# Designing an antibody Fv against a Mycoplasma ovis protein

The starting design is an antibody Fv modelled against a restriction endonuclease PLD domain-containing protein from Mycoplasma ovis. The target sequence may cover just one domain.

Target: MEDEVLVTSICTFLEEQEQELLNDRFREELKKSDRLEISVGFCSYESLRELEKLILQMNIKKVCVILGMYYFNGFPEPLHKFTLEMNERWMKAGIGEIRLVHAWKYHVKLYCFFRNNQIFSAIFGSPNLSFLTERPVNHKAQKEMACLIKEPKNSQVFQNI

Starting design: VH: EVQLVESGGGLVQPGGSLRLSCAASGFTLDDYSIHWVRQAPGKGLEWVAYILTYIDNTDYADSVKGRFTISADTSKNTAYLQMNSLRAEDTAVYYCSRPKTPLISVGYFAYWGQGTLVTVSS VL: DIQMTQSPSSLSASVGDRVTITCRASQAIDKYLAWYQQKPGKAPKLLIYAASKLQSGVPSRFSGSGSGTDFTLTISSLQPEDFATYYCQSSYKYATFGQGTKVEIK

Predicted complex (target, then binder):
């Protein structure tokens, strides 16, 4: 069981510490997957477009995206329309859906990777989906961090989430 | 009614080139991937390539990578397979095919054309 | 890289016989498997998808079963029109065909 720290961008002042990009690792884990479950508070149009491309390119069989904050905070109309159209396409193709949380504000950021109906890794932390479109080295951007948990069914931390 | 019609097969010398066409009707290439599957005489089915125009994505079998190029003209609802540097082992009937389900890159091939024969021989 | 191995490569059977063809994947592919029938000079025809679901217009004597790595196509009562070659295909990550099984009528 290995837990790994991932960053949304490389921080040049932390040269002594090994830094692994979340974007790169997310794509590596997704390539191994046949099913993806994501929970985030917010997303961008660009990050959703990139996610859809990856899902189709990697032939992911099932995907579920939960957006936790838009019911309460408002859903910008262009993004809302795009999200509805994407959900319709996914449902027609039989590959998945995008859900809004209605009952409470849901700001969990969790990315779960499955193969053969078993979860084999998960990523949790502060990043919303925008990391998919961020630059790999960014001296001005806000740095966020996440943790990768291998074999999360065996992890006490993951079971407490 | 969904239909796929292949054309462009024929006799070509080793090292030569051919372009196959797959004319689609009853659906739009905007919504579905198109695949090429070939069958050498007396042999089994071999997947060759696909195109999914929705995300501008293509992929190829290792045996043809670098030599074949799949493309599509959505205004004509037609996919193409440009075959360069042809070899004797490329001799086959070439089928175009469409998956049952829209948008997926790999699926279950529910619709097939009748095939076009490519013969690579001196 | 998924390889699909069919068994047997050929068989002979009489009208009315129960025929079983197997397909083995080199790694787990869940239920993402199709079966095709091909008659001489014709394009393949989809019979079964998602390992066990019957394609529209296919007679109910055809059935599929299995998941993971081991899959079976069964013809419950062989008919004269079932003389053909049968192929399995994985749709898991890549489209990969088995080598085929030729069914001959005695």
């Amino acid at each position: 069981m290995e837990d790994e720290v991932l960053v949304t961008s490389i921080c040049t002042f932390l040269e002594e510490q090994e830094q692994e990009l979340l974007n790169d690792r997310f794509r590596e884990e997704l390539k191994k997957s046949d099913r993806l479950e994501i929970s985030v508070g917010f997303c961008s149009y660009e990050s959703l477009r990139e996610l859809e491309k990856l899902i189709l390119q990697m032939n992911i069989k099932k995907v579920c995206v939960i957006l936790g904050m838009y019911y309460f905070n408002g859903f910008p109309e262009p993004l809302h329309k795009f999200t509805l159209e994407m959900n319709e396409r996914w449902m027609k193709a039989g590959i998945g859906e995008i859900r809004l949380v209605h009952a409470w504000k849901y700001h969990v950021k969790l990315y779960c990777f499955f193969r053969n109906n078993q979860i084999f890794s998960a990523i949790f932390g502060s990043p919303n989906l925008s990391f998919l479109t961020e630059r790999p080295v960014n001296h001005k951007a806000q740095k966020e961090m996440a943790c990768l948990i291998k074999e999360p069914k065996n992890s006490q931390v993951f079971q407490n989430i | 009614e969904v239909q796929l019609v292949e054309s462009g097969g024929g006799l070509v010398q080793p090292g030569g080139s051919l372009r196959l066409s797959c004319a689609a009707s009853g659906f739009t290439l905007d919504d579905y991937s198109i695949h090429w599957v070939r069958q050498a005489p007396g042999k089994g089915l071999e997947w060759v390539a696909y195109i999914l125009t929705y995300i501008d994505n293509t992929d190829y079998a290792d045996s043809v990578k670098g030599r074949f190029t799949i493309s599509a003209d959505t205004s004509k609802n037609t996919a193409y397979l440009q075959m360069n540097s042809l070899r004797a082992e490329d001799t086959a009937v070439y089928y175009c095919s469409r998956p049952k389900t829209p948008l997926i890159s790999v699926g279950y091939f529910a619709y097939w054309g009748q095939g076009t024969l490519v013969t690579v021989s001196s | 890289d998924i390889q699909m191995t069919q068994s047997p490569s050929s068989l002979s059977a009489s009208v009315g016989d129960r025929v079983t063809i197997t397909c083995r994947a080199s790694q787990a592919i869940d239920k993402y498997l199709a079966w095709y029938q091909q008659k001489p000079g014709k394009a393949p025809k989809l019979l079964i998808y998602a390992a066990s679901k019957l394609q529209s217009g296919v007679p109910s004597r055809f059935s599929g079963s299995g998941s993971g790595t081991d899959f079976t196509l069964t013809i419950s009562s062989l008919q004269p029109e079932d003389f053909a070659t049968y192929y399995c295909q994985s749709s898991y990550k890549y489209a990969t065909f088995g080598q085929g099984t030729k069914v001959e009528i005695k």

All structures and outcomes here are computed, with each verdict coming from a predicted interface rather than an experiment. HC and LC denote the binder's heavy and light chains, each numbered sequentially.

The HC sits against the target's helices. In CDR-H2, HC Tyr54 lies against target Glu52, Leu56 and Arg89, while HC Ile55 and Asn57 both reach target Gln57. CDR-H3 touches target Leu56, Arg89, Lys92 and Ala93. The LC meets target Ser33, Asp34, Met58, Asn59 and Lys61, largely through hydrogen bonds involving backbone atoms.

Each mutant is built on the running best, initially this design, and compared with it.

## 1. HC Pro102 and Leu103

What happens with alanine in place of HC Pro102 and isoleucine in place of HC Leu103? The proline rests on target Lys92, the leucine on target Arg89.

Prediction: This mutant is a better predicted binder and becomes the running best. HC Ala102 only grazes target Ala93, but HC Ile103 contacts target Leu56, Arg89 and Ala93. HC Val106 and LC Lys93 also gain contacts with target Asn59. Isoleucine's shape may suit this partly nonpolar patch, though neither substitution can be credited alone.

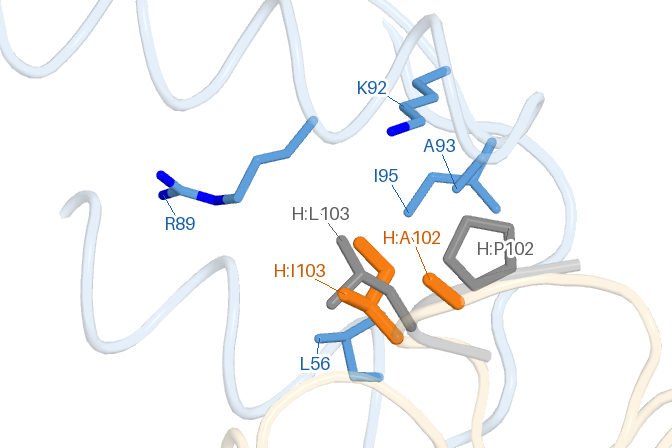
Alanine in place of HC Pro102 and isoleucine in place of HC Leu103, with old side chains gray, new ones orange, and target Leu56, Arg89, Lys92 and Ala93 blue. Throughout, dashed lines are the polar contacts of just the one model drawn; the text follows the consensus of the predictions, so the two can differ.

## 2. HC Ile104 and LC Lys93

What follows from methionine in place of HC Ile104 and threonine in place of LC Lys93? The isoleucine brushes target Ala93 and Ile95. The lysine hydrogen-bonds to the backbone of target Ser33 and Met58, and through its own backbone to target Asn59.

Prediction: Predicted affinity is far lower, and no reliable pose emerges. Threonine may be too short to replace the lysine's side-chain bonds, but the methionine could also contribute.

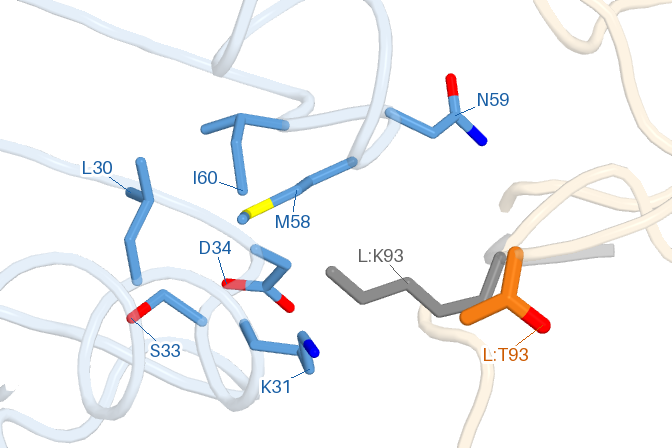
Threonine in place of LC Lys93, near target Ser33, Met58 and Asn59.

## 3. HC Ile103

How does glutamine in place of HC Ile103 fare? The isoleucine contacts target Leu56, Arg89 and Ala93.

Prediction: The modelled interaction gets weaker. Glutamine keeps only target Arg89, and contacts elsewhere with target Gln57 and Asn59 are lost, although LC Lys93 gains a bond to target Lys31's backbone. A polar amide probably suits the leucine and alanine surface less well.

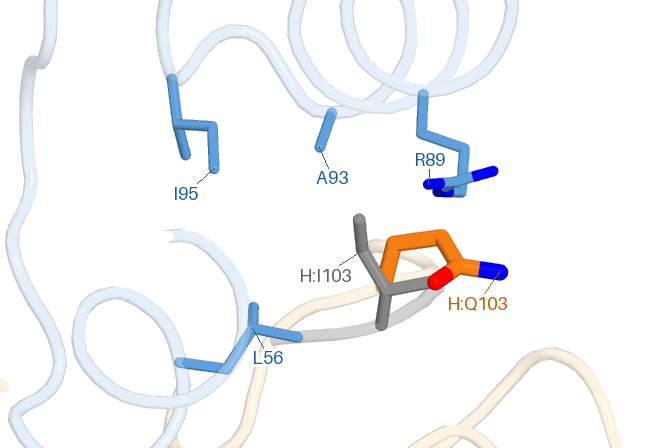
Glutamine in place of HC Ile103, near target Leu56, Arg89 and Ala93.

## 4. HC Ile103 and Phe109

What about alanine in place of HC Ile103, with leucine in place of HC Phe109? The isoleucine spans target Leu56, Arg89 and Ala93, while the phenylalanine has no consistent target contact.

Prediction: The mutant is predicted to bind far worse and cannot be placed confidently. Alanine may leave the patch uncovered, or losing the phenylalanine may unsettle the base of CDR-H3.

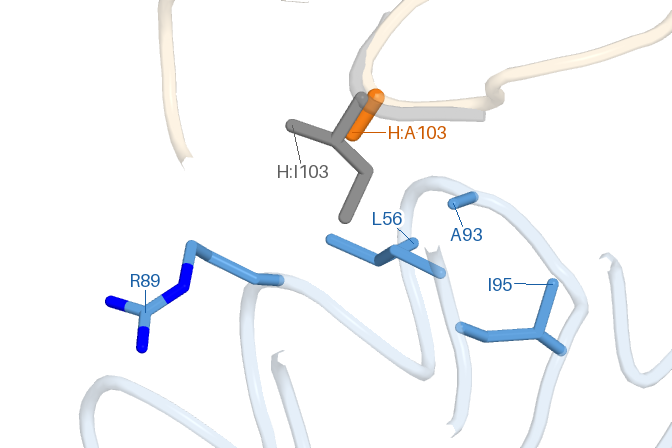
Alanine in place of HC Ile103, near target Leu56, Arg89 and Ala93.

## 5. HC Ser105

What does lysine in place of HC Ser105 do? The serine hydrogen-bonds to the backbone of target Leu56.

Prediction: A much weaker binder is expected, with no dependable pose. A long, positive side chain may be hard to accommodate so close to the target's backbone.

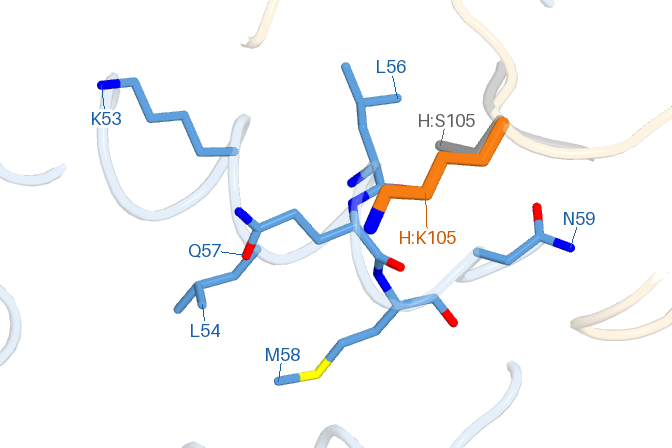
Lysine in place of HC Ser105, laid onto the earlier design's pose beside target Leu56, Gln57 and Asn59.

## 6. HC Tyr54

What is the effect of glutamate in place of HC Tyr54? The tyrosine hydrogen-bonds to target Glu52 and Arg89, and lies against both and target Leu56.

Prediction: The modelled interaction gets far weaker, and the pose becomes uncertain. Glutamate could in principle pair with target Arg89, but it lacks the ring's broad surface and may repel target Glu52.

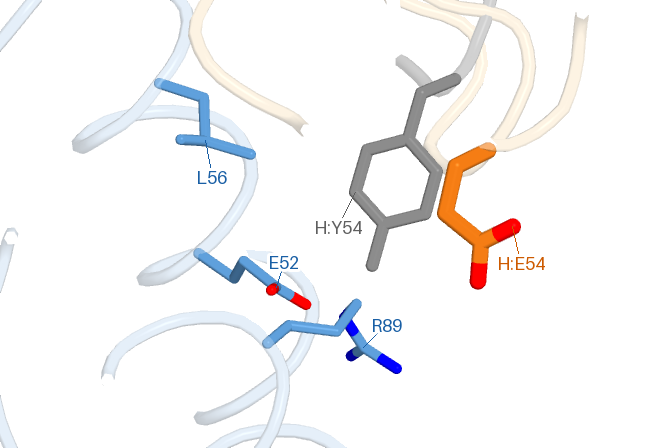
Glutamate in place of HC Tyr54, near target Glu52, Leu56 and Arg89.

## 7. LC Asp30

How does the design respond to glutamine in place of LC Asp30? The aspartate only skims target Asn117.

Prediction: Predicted affinity is about the same, so the substitution is not kept. Glutamine adds a hydrogen bond to target Asp34, which may merely replace bonds to water.

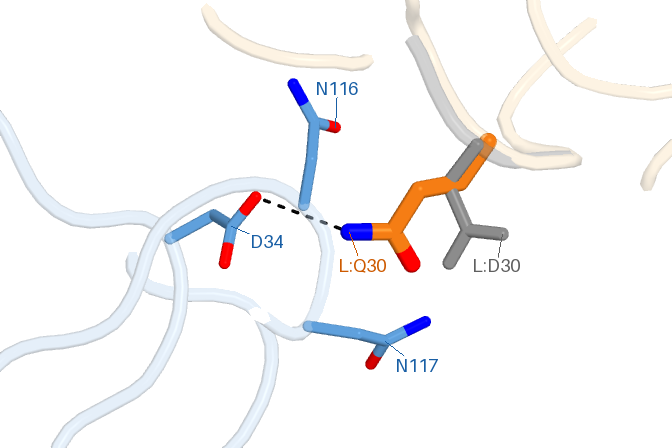
Glutamine in place of LC Asp30, near target Asp34, Asn116 and Asn117.

## 8. LC Ser91

What happens with arginine in place of LC Ser91? The serine's backbone hydrogen-bonds to target Lys61.

Prediction: The mutant is predicted to bind about as well, and the running best stands. The bond persists, plausibly because it needs no particular side chain. Arginine brings positive charge close to target Lys61 without an evident net cost.

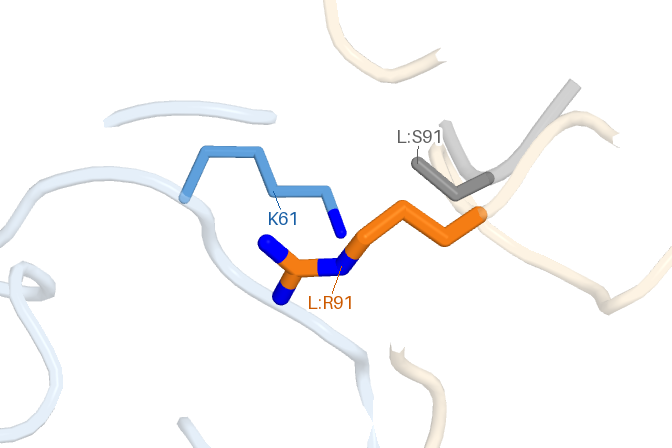
Arginine in place of LC Ser91, near target Lys61.

## 9. HC Ile55

What comes of leucine in place of HC Ile55? The isoleucine lies against target Lys53, Leu56 and Gln57.

Prediction: This is a poorer predicted binder. Leucine contacts target Arg49, Glu52 and Lys53, leaving target Leu56 and Gln57. HC Asn57 gains contacts with target Lys53, and LC Lys93 trades a bond with target Asn59 for one with target Lys31. Since the two side chains are isomers, the position of the branch probably matters.

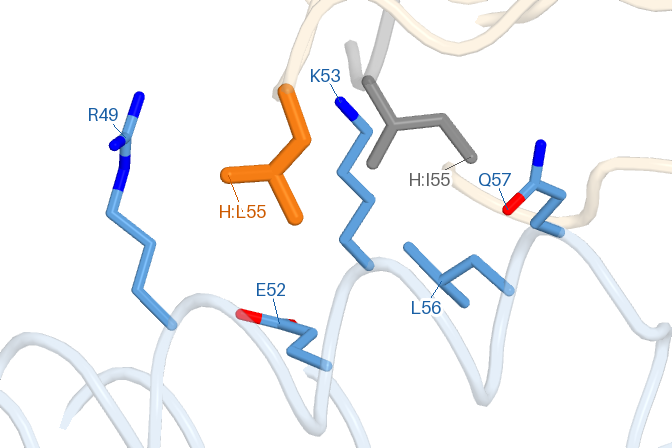
Leucine in place of HC Ile55, near target Arg49, Glu52, Lys53, Leu56 and Gln57.

## 10. HC Ile55 and LC Tyr92

What about valine in place of HC Ile55 and arginine in place of LC Tyr92? The isoleucine touches target Lys53, Leu56 and Gln57. The tyrosine rests on and hydrogen-bonds to target Asp34, while its backbone bonds to target Lys61.

Prediction: Predicted affinity is much lower, with no trustworthy pose. Valine may cover too little of the helix, and arginine, despite a possible attraction to target Asp34, may be a poor substitute for the ring. Their effects cannot be separated.

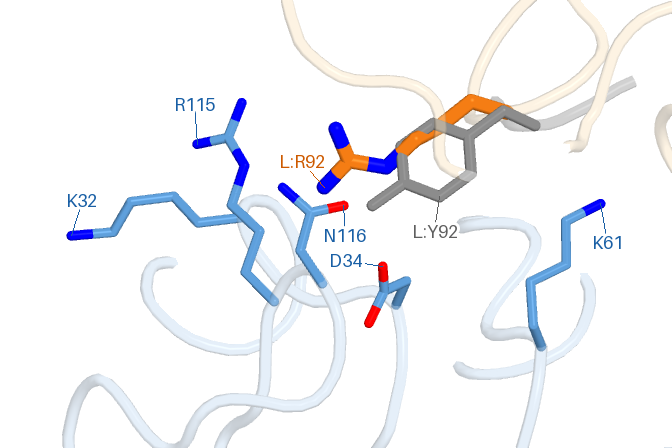
Arginine in place of LC Tyr92, near target Asp34, Lys61 and Arg115.

## 11. HC Tyr54 and Ser105

How do leucine in place of HC Tyr54 and aspartate in place of HC Ser105 fare together? The tyrosine engages target Glu52, Leu56 and Arg89, and the serine bonds to target Leu56's backbone.

Prediction: The mutant is expected to be a far weaker binder, and its placement is unresolved. Leucine cannot make the tyrosine's side-chain hydrogen bonds, and aspartate may sit badly beside backbone carbonyls. Either could be responsible.

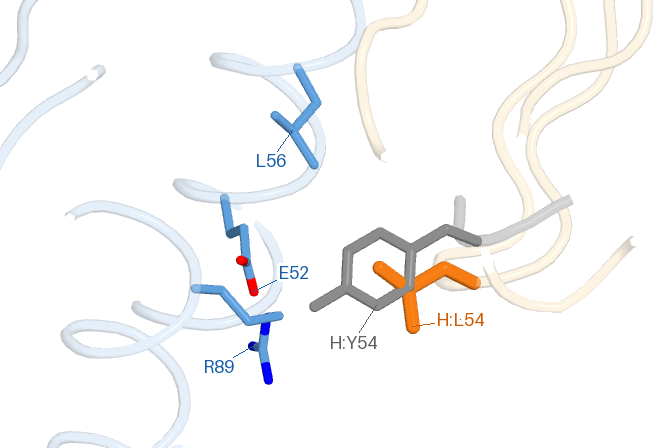
Leucine in place of HC Tyr54, near target Glu52, Leu56 and Arg89.

## 12. HC Ile103 and LC Tyr94

What follows from leucine in place of HC Ile103 and glycine in place of LC Tyr94? The isoleucine touches target Leu56, Arg89 and Ala93, whereas the tyrosine makes no lasting target contact.

Prediction: The modelled interaction gets much weaker. Leucine reaches only target Arg89, as in the starting design, and HC Val106 loses target Asn59. Reduced packing may explain part of the drop, and glycine may also loosen CDR-L3.

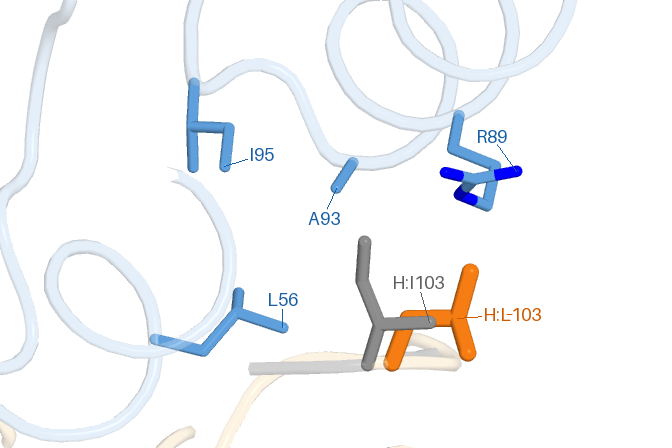
Leucine in place of HC Ile103, near target Leu56, Arg89 and Ala93.

## 13. HC Ala102

What does tyrosine in place of HC Ala102 do? The alanine scarcely reaches target Ala93.

Prediction: Predicted affinity is higher, making this the running best. Tyrosine lies against target Arg89, Lys92 and Ala93, while HC Ile103 gives up target Arg89. The ring probably helps by covering the hydrocarbon stems of the arginine and lysine.

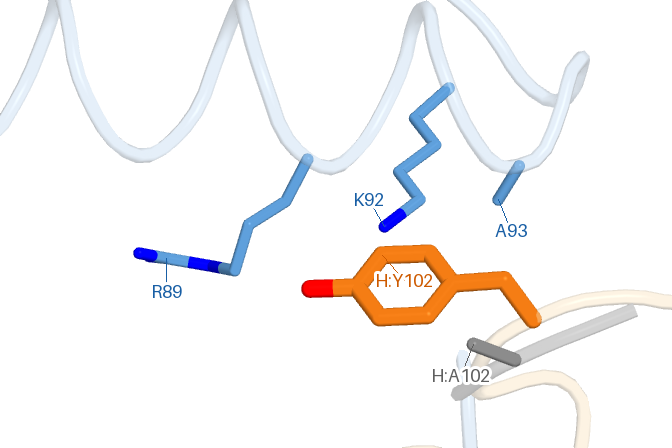
Tyrosine in place of HC Ala102, near target Arg89, Lys92 and Ala93.

## 14. HC Asn57 and Ser105

What happens with tyrosine in place of HC Asn57 and alanine in place of HC Ser105? The asparagine touches and hydrogen-bonds to target Gln57, and the serine bonds to target Leu56's backbone.

Prediction: The mutant is predicted to bind better, and both substitutions are carried forward. Both hydrogen bonds disappear: HC Tyr57 rests on target Gln57, and HC Ala105 just grazes target Leu56. A broader ring or a lower cost of shedding water might compensate, but the contacts do not show which substitution helps.

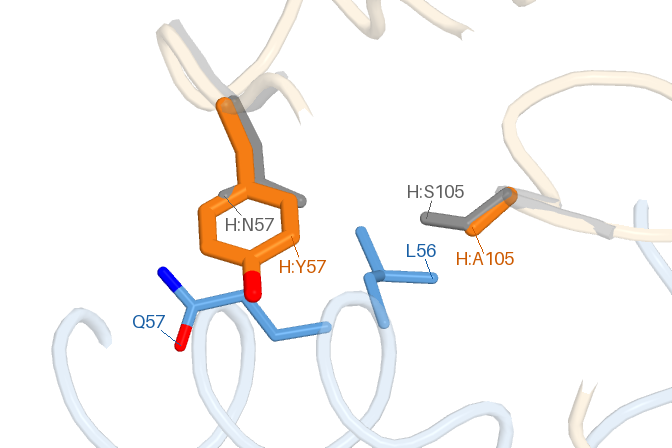
Tyrosine in place of HC Asn57 and alanine in place of HC Ser105, near target Leu56 and Gln57.

## 15. HC Tyr57 and Tyr102

What comes of lysine in place of HC Tyr57 and glutamate in place of HC Tyr102? The first ring touches target Gln57, the second target Arg89, Lys92 and Ala93.

Prediction: This is a far poorer predicted binder. Yet HC Lys57 still touches target Gln57, and HC Glu102 forms salt bridges with target Arg89 and Lys92. Target Arg89 also gains a salt bridge to HC Asp31 and contact with HC Ile103. Exposed charge pairs may not repay the loss of aromatic packing, though neither substitution is tested alone.

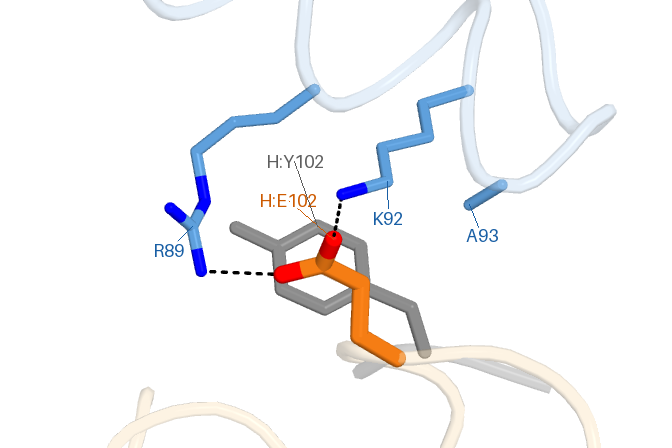
Glutamate in place of HC Tyr102, near target Arg89, Lys92 and Ala93.

## 16. LC Tyr32

How does phenylalanine in place of LC Tyr32 fare? The tyrosine leans on target Lys61.

Prediction: The modelled interaction is essentially unchanged, and tyrosine stays. Phenylalanine keeps the same contact, suggesting that the hydroxyl adds little.

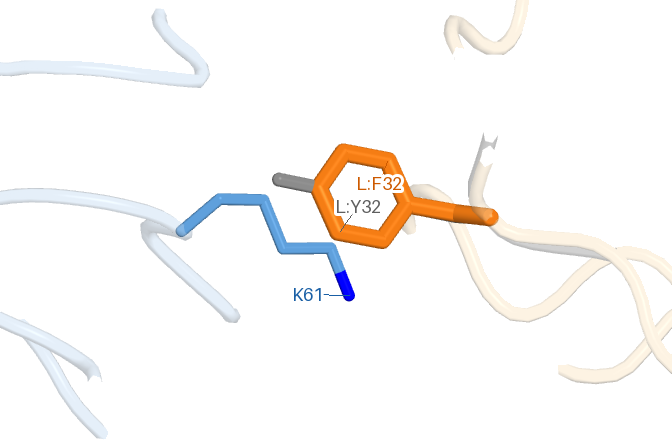
Phenylalanine in place of LC Tyr32, near target Lys61.

## The overall best design

Mutant 14 is the overall best and is predicted to bind far better than the start, with a confidently modelled interface. It carries HC Tyr57, Tyr102, Ile103 and Ala105, with the LC sequence unchanged.

Final design: VH: EVQLVESGGGLVQPGGSLRLSCAASGFTLDDYSIHWVRQAPGKGLEWVAYILTYIDYTDYADSVKGRFTISADTSKNTAYLQMNSLRAEDTAVYYCSRPKTYIIAVGYFAYWGQGTLVTVSS VL: DIQMTQSPSSLSASVGDRVTITCRASQAIDKYLAWYQQKPGKAPKLLIYAASKLQSGVPSRFSGSGSGTDFTLTISSLQPEDFATYYCQSSYKYATFGQGTKVEIK

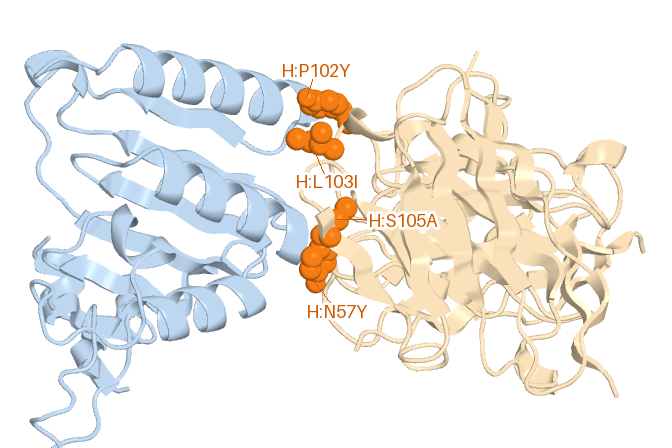
The whole final complex, with the target pale blue, the binder pale orange and side chains that differ from the start as orange spheres.

## What this target wants from a binder

The predictions favor aromatic and nonpolar side chains over the target's helices. Single substitutions support tyrosine at HC 54, between target Glu52 and Arg89, and at HC 102, across target Arg89, Lys92 and Ala93. They also support isoleucine at HC 55 and HC 103, both against target Leu56. Tyrosine at HC 57 and a small alanine at HC 105 are favored as a pair.

LC Tyr92 and Lys93 supply hydrogen bonds around target Asp34 and Met58 and seem worth keeping, although each is changed only alongside another residue. LC 30, 32 and 91 tolerate the substitutions tried, without predicted gain.

The predictions disfavor glutamate at HC 54, leucine at HC 55, glutamine at HC 103 and lysine at HC 105. Although this target surface is rich in charge, they favor well-fitting rings and branched side chains over trading that packing for salt bridges.